User: The target is lipoate--protein ligase from Halodesulfurarchaeum formicicum. Its site spans strands, loops and helical residues, mixing hydrophobic and charged side chains.

Target sequence: MQATESVKVPDGKLVRVAVTFEESIEDVQITGDFFLQPPEARSDLEAAIEGQPADISVADLAAEIAAVDAECIGFEASDLAQATVEAIR

Starting nanobody: QVKLEESGGGLVQAGGSLRLSCAASGRTDIIRMMGWFRQTPGKERELVAAINWISGETHYADSVKGRFTISRDNAKSTVYLQMNSLKPEDTAVYYCAAVILNYPDYYWGPGTQVTVSS

The two are predicted to dock like this:
Amino acid sequence: MQATESVKVPDGKLVRVAVTFEESIEDVQITGDFFLQPPEARSDLEAAIEGQPADISVADLAAEIAAVDAECIGFEASDLAQATVEAIR
Amino acid sequence: QVKLEESGGGLVQAGGSLRLSCAASGRTDIIRMMGWFRQTPGKERELVAAINWISGETHYADSVKGRFTISRDNAKSTVYLQMNSLKPEDTAVYYCAAVILNYPDYYWGPGTQVTVSS
């Protein structure tokens, strides 16, 4: 089992993803310069990413993230998807 | 290692104004964002306003745009919420929240009650 950490800084904002993966994404921890609405939604975002194929495209992962019933203040679903795919690579 | 304390809540008539303050203490050098949430009984906390502590960029819930203004004083490690044109539906406990560098959880203040009478 392997773990990778990646940092993305779009326009002075920070979204960080710590990912554990093999053939699939097994564990995700999201941190960064953002708030969520509702504030408890981070585990829902993490759960949407966990279990996905490790070779998932940014577009497909962004769609999974966007389907979570949460507002992300400080990043877009595509930013989180990008950071996750880059961490895996 | 960051503590947050709100002040400025109270009872006010509809159409009135209040200014909330949230003072941060402890390791304030690692604060990345601050914001205000509010909660009414039986409902989840909802975001009201947020400010990026570094850039000064702000965000507002649609329900408060044009009426509330978030601002900061980095030297005092304090965030403010100016609430104008208050409505009864603004009645809630207002919580200060902080995002800390490399930490997944928010720090929360104990909350301050705002009550807007009709």

How do they meet?

Expert: All structures and outcomes here are computed, with no measurements behind them. Numbering each chain sequentially, binder Met33, Phe37, Ala50, Ala97, Val99 and Tyr106 gather around target Phe35. Binder Arg32, Glu57 and Asp105 form salt bridges with target Asp33, Lys13 and Arg42, respectively.

User: Predict the effect of the binder substitution A50G on complex formation.

Expert: It is predicted to be about unaffected. This CDR2 position loses most of its contact with target Phe35, and binder Leu47 and Ala97 also lose some packing, apparently at little cost. The start remains the running best.

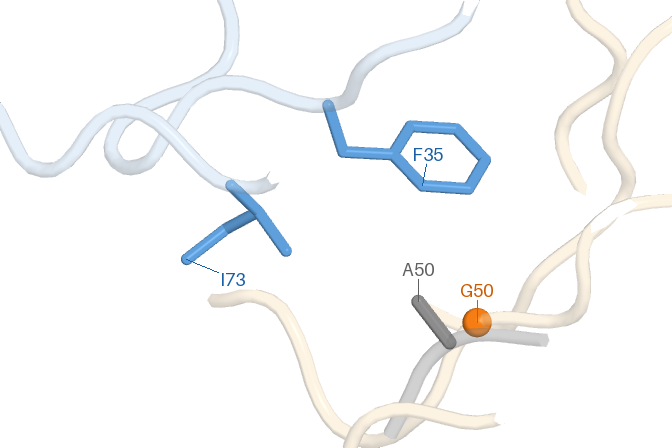
A50G near target Phe35 and Ile73, with the old side chain gray, the new orange and target residues blue. Throughout, dashed lines are the polar contacts of just the one model drawn; the text goes by what most predictions agree on, which may be fewer bonds.

User: Is A98F an upgrade?

Expert: No, more of a predicted sidegrade. Either side chain at this CDR3 position only grazes target Phe35, so Ala98 stays.

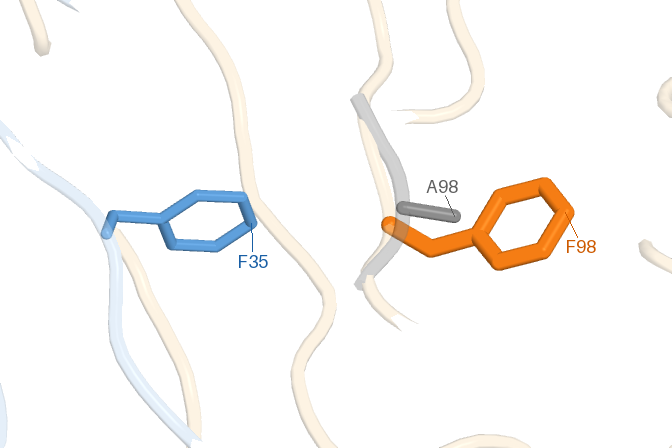
A98F beside target Phe35.

User: What verdict would you give E57G with V99Y?

Expert: Unfavourable; predicted binding drops sharply. Binder Glu57 pairs with target Lys13 and binder Val99 rests against target Phe35, but the candidate cannot be placed reliably. Lost charge pairing, crowding by tyrosine or both could be responsible.

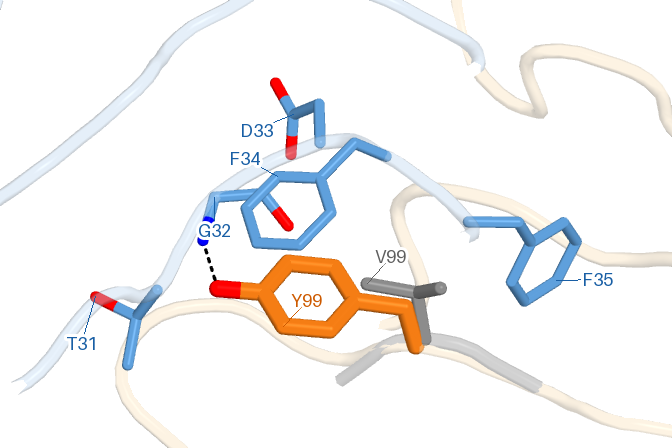
V99Y near target Asp33, Phe34 and Phe35.

User: What does I30L do to complex formation?

Expert: Little change is predicted. Neither side chain at this CDR1 position touches the target consistently, and the substitution is not kept.

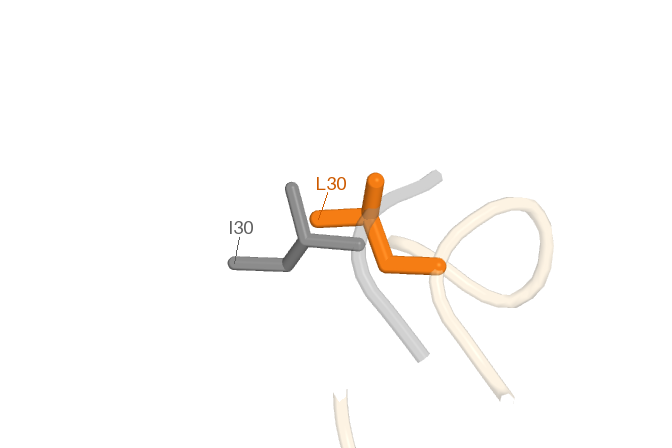
I30L, with no target residue close enough to draw.

User: Is G35Y an upgrade?

Expert: No, a large predicted downgrade. Binder Gly35 in CDR1 lightly touches target Phe35, and with tyrosine no dependable arrangement emerges. Glycine's lack of a side chain may leave room for the target's ring.

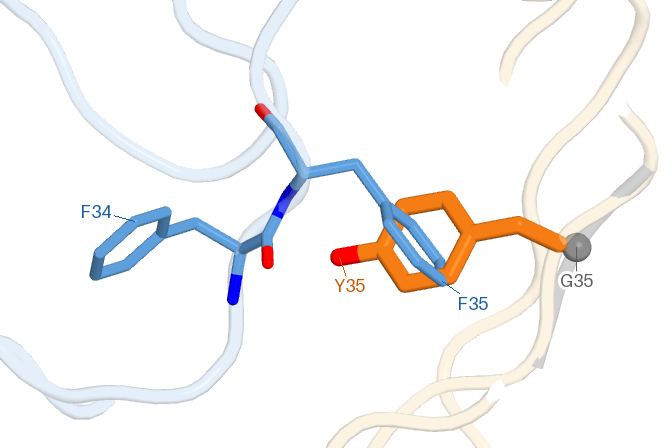
G35Y laid onto the earlier design's pose, beside target Phe34 and Phe35.

User: Your verdict on M34Y, A50W and H59I?

Expert: Unfavourable; modelled binding goes down. Beforehand, binder Met34 grazes target Phe35, binder Ala50 sits against that ring, and binder His59 meets target Ile73. The candidate's placement is uncertain. Tryptophan might overfill the space, but its effect is not isolated.

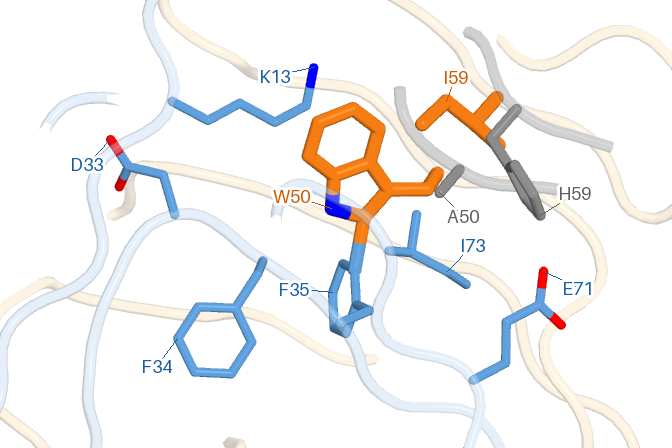
A50W and H59I near target Phe35, Glu71 and Ile73.

User: Predict the outcome of Y106K.

Expert: Complex formation is predicted to be disfavoured. Binder Tyr106 in CDR3 lies against target Phe35 and Pro39 and hydrogen-bonds to the backbone of target Leu36. Lysine yields no trustworthy pose, plausibly because a flexible, charged chain replaces a ring on a hydrophobic patch.

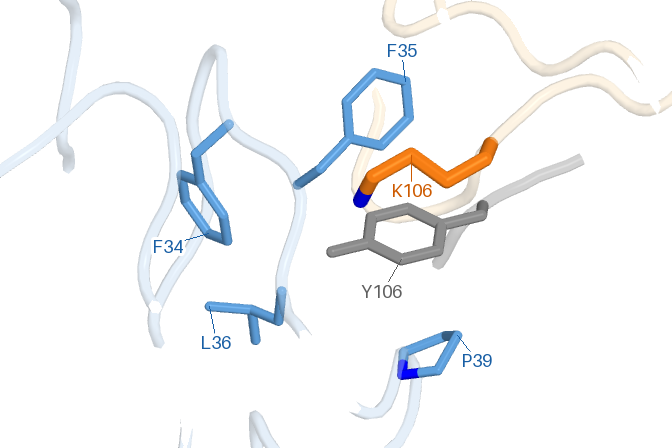
Y106K near target Phe35, Leu36 and Pro39.

User: Is E57K with H59N an upgrade?

Expert: No, a predicted downgrade. The original CDR2 residues contact target Lys13 and Ile73, while the new contacts are unresolved. Lysine may repel target Lys13, and asparagine may offer less packing surface.

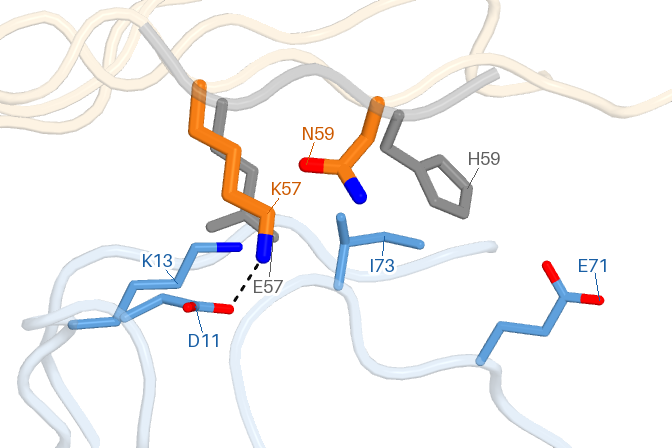
E57K and H59N near target Lys13, Glu71 and Ile73.

User: How would you judge N102Y with Y103N?

Expert: Neutral; predicted binding is flat. Binder Tyr102 leans on target Arg16, which asparagine only brushes, while binder position 103 skims target Thr31 either way. The extra packing brings no net gain, so the start is still the running best.

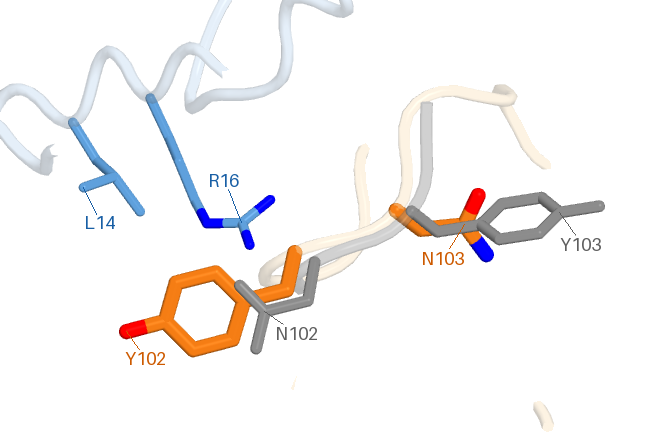
N102Y and Y103N near target Leu14 and Arg16.

User: Predict the outcome of Y103D with P104R.

Expert: Complex formation is predicted to be favoured, making this the running best. In CDR3, Arg104 retains proline's contact with target Thr31 and backbone hydrogen bond to target Arg42. It adds a salt bridge to target Glu46, a hydrogen bond to the backbone of target Ile30, and packing against Arg42.

These gains probably outweigh the nearby positive charge of target Arg42 and the loss of its salt bridge to binder Asp105. Binder Asp103 makes no lasting contact, though its contribution cannot be separated.

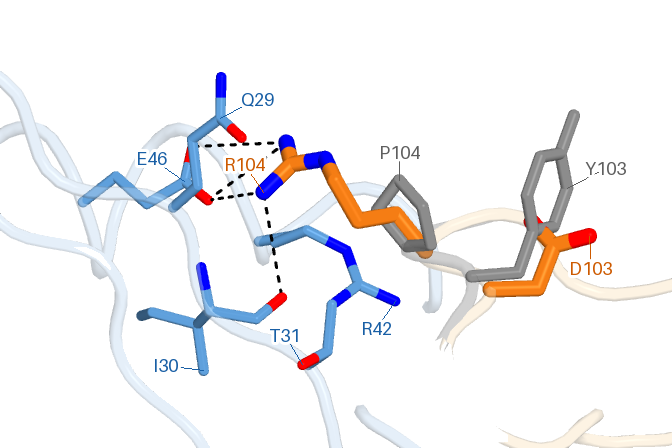
P104R and Y103D near target Ile30, Thr31, Arg42 and Glu46.

User: From there, is V99A with D103Y and R104P an upgrade?

Expert: No, a predicted downgrade. Binder Asp105 regains its salt bridge, but the arginine's links to target Ile30 and Glu46 disappear. Binder Ala99 still meets target Phe35, although its smaller size may also matter.

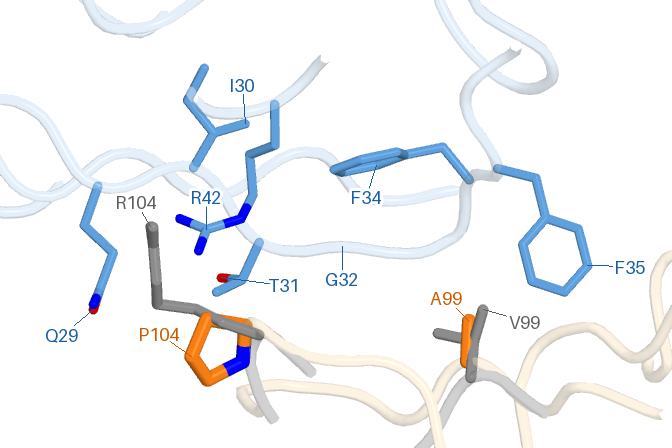
R104P and V99A near target Thr31, Phe35 and Arg42.

User: Your verdict on R32P, E57T and D103P?

Expert: Strongly unfavourable; expected binding falls steeply, with no reliable pose. Binder Arg32 pairs with target Asp33, whereas binder Glu57 and Asp103 lack steady contacts in the running best. Removing that salt bridge may hurt, and the prolines could distort their loops.

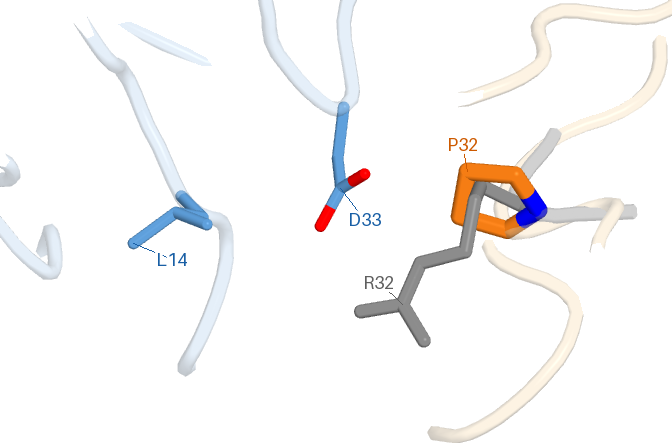
R32P near target Leu14 and Asp33.

User: What do R32L, N52Y and V99T do to complex formation?

Expert: It is predicted to be disfavoured, and the candidate's position is uncertain. Leucine cannot form arginine's salt bridge to target Asp33, tyrosine adds bulk where asparagine grazes target Gly12 and Asp33, and threonine adds polarity where valine meets target Phe35. Any could contribute.

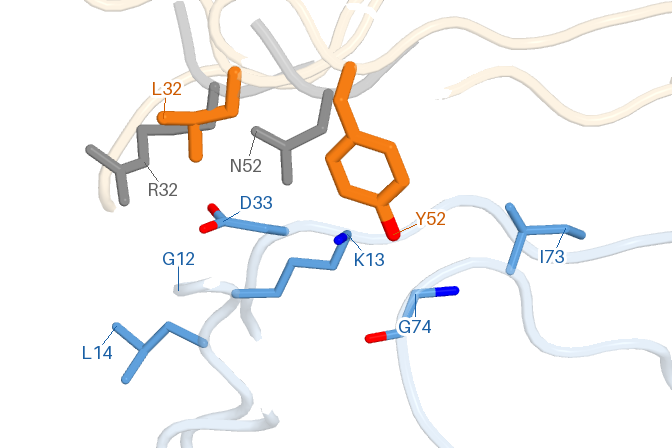
N52Y and R32L near target Gly12, Lys13 and Asp33.

User: Is V99L with N102H an upgrade?

Expert: No, a modelled downgrade. In the running best, binder Val99 contacts target Phe35 and binder Asn102 hydrogen-bonds to target Arg16. The candidate has no convincing placement; leucine may fit poorly, or histidine may lose that bond.

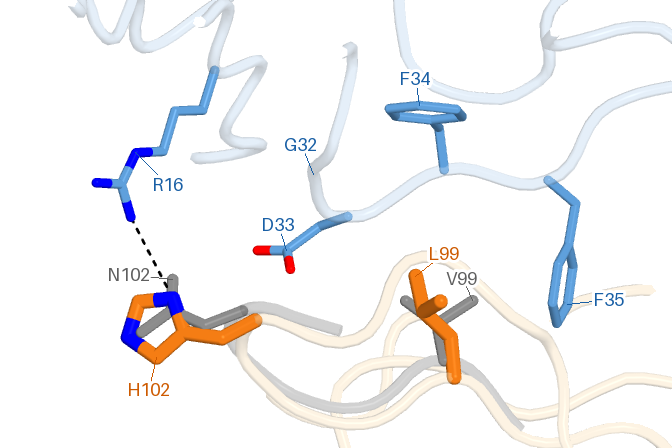
V99L and N102H near target Arg16 and Phe35.

User: What verdict would you give Y106F?

Expert: Favourable; predicted binding goes up, and this becomes the running best. Removing the hydroxyl sacrifices the hydrogen bond to target Leu36, but the ring now nestles against target Phe34 and Leu36 as well as Phe35 and Pro39. Broader hydrophobic packing seems worth more here than that bond.

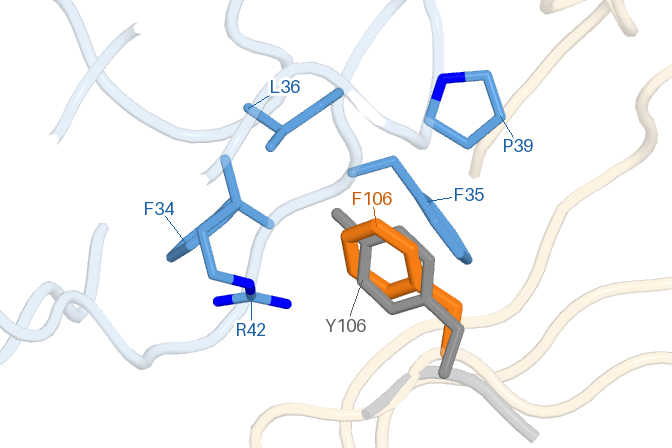
Y106F among target Phe34, Phe35, Leu36 and Pro39.

User: Predict the outcome of I30L, A97V and A98L together.

Expert: Complex formation is predicted to be favoured, and all three are kept. Binder Val97 presses against target Phe35 as alanine does, binder Leu98 only brushes it, and binder Leu30 has no stable contact. These unchanged contacts do not explain the gain. Valine may fill space better, but no candidate isolates it.

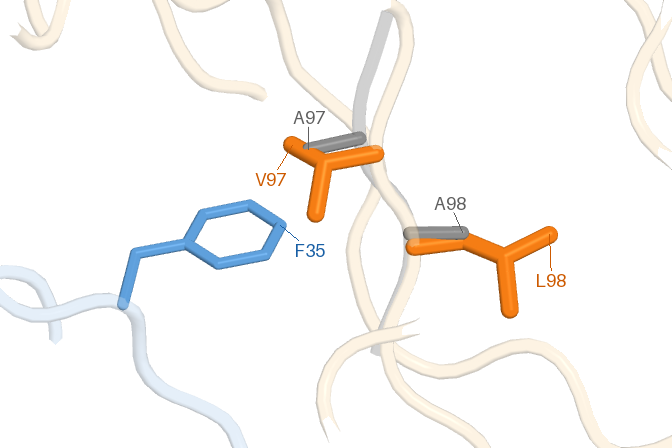
A97V and A98L beside target Phe35.

User: Which design is best overall?

Expert: The one carrying I30L, A97V, A98L, Y103D, P104R and Y106F. It is predicted to bind far better than the start, with moderate confidence in its interface.

Final sequence: QVKLEESGGGLVQAGGSLRLSCAASGRTDLIRMMGWFRQTPGKERELVAAINWISGETHYADSVKGRFTISRDNAKSTVYLQMNSLKPEDTAVYYCVLVILNDRDFYWGPGTQVTVSS

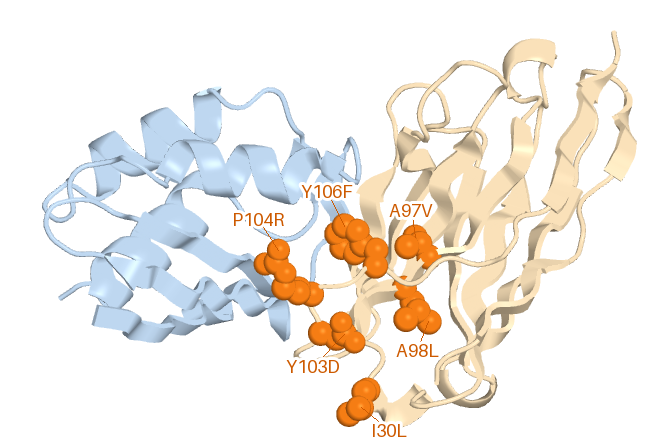
The final complex, with the target pale blue, the binder pale orange and side chains that differ from the start as orange spheres.

User: What does this target want from a binder?

Expert: The predictions favour a hydrophobic cradle for target Phe35, built from binder Met33, Phe37, Ala50, Val97, Val99 and Phe106, with binder Leu47 and Trp108 covering target Ile73 and Pro39. At binder position 106, phenylalanine is preferred to tyrosine, and lysine fares worse.

Around that core, they favour complementary charges: binder Arg32, Glu57 and Arg104 facing target Asp33, Lys13 and Glu46. They argue against a bulky ring at binder position 35 and against replacing binder Arg32, Glu57, His59 or Val99, although the evidence for those four comes only from combined substitutions.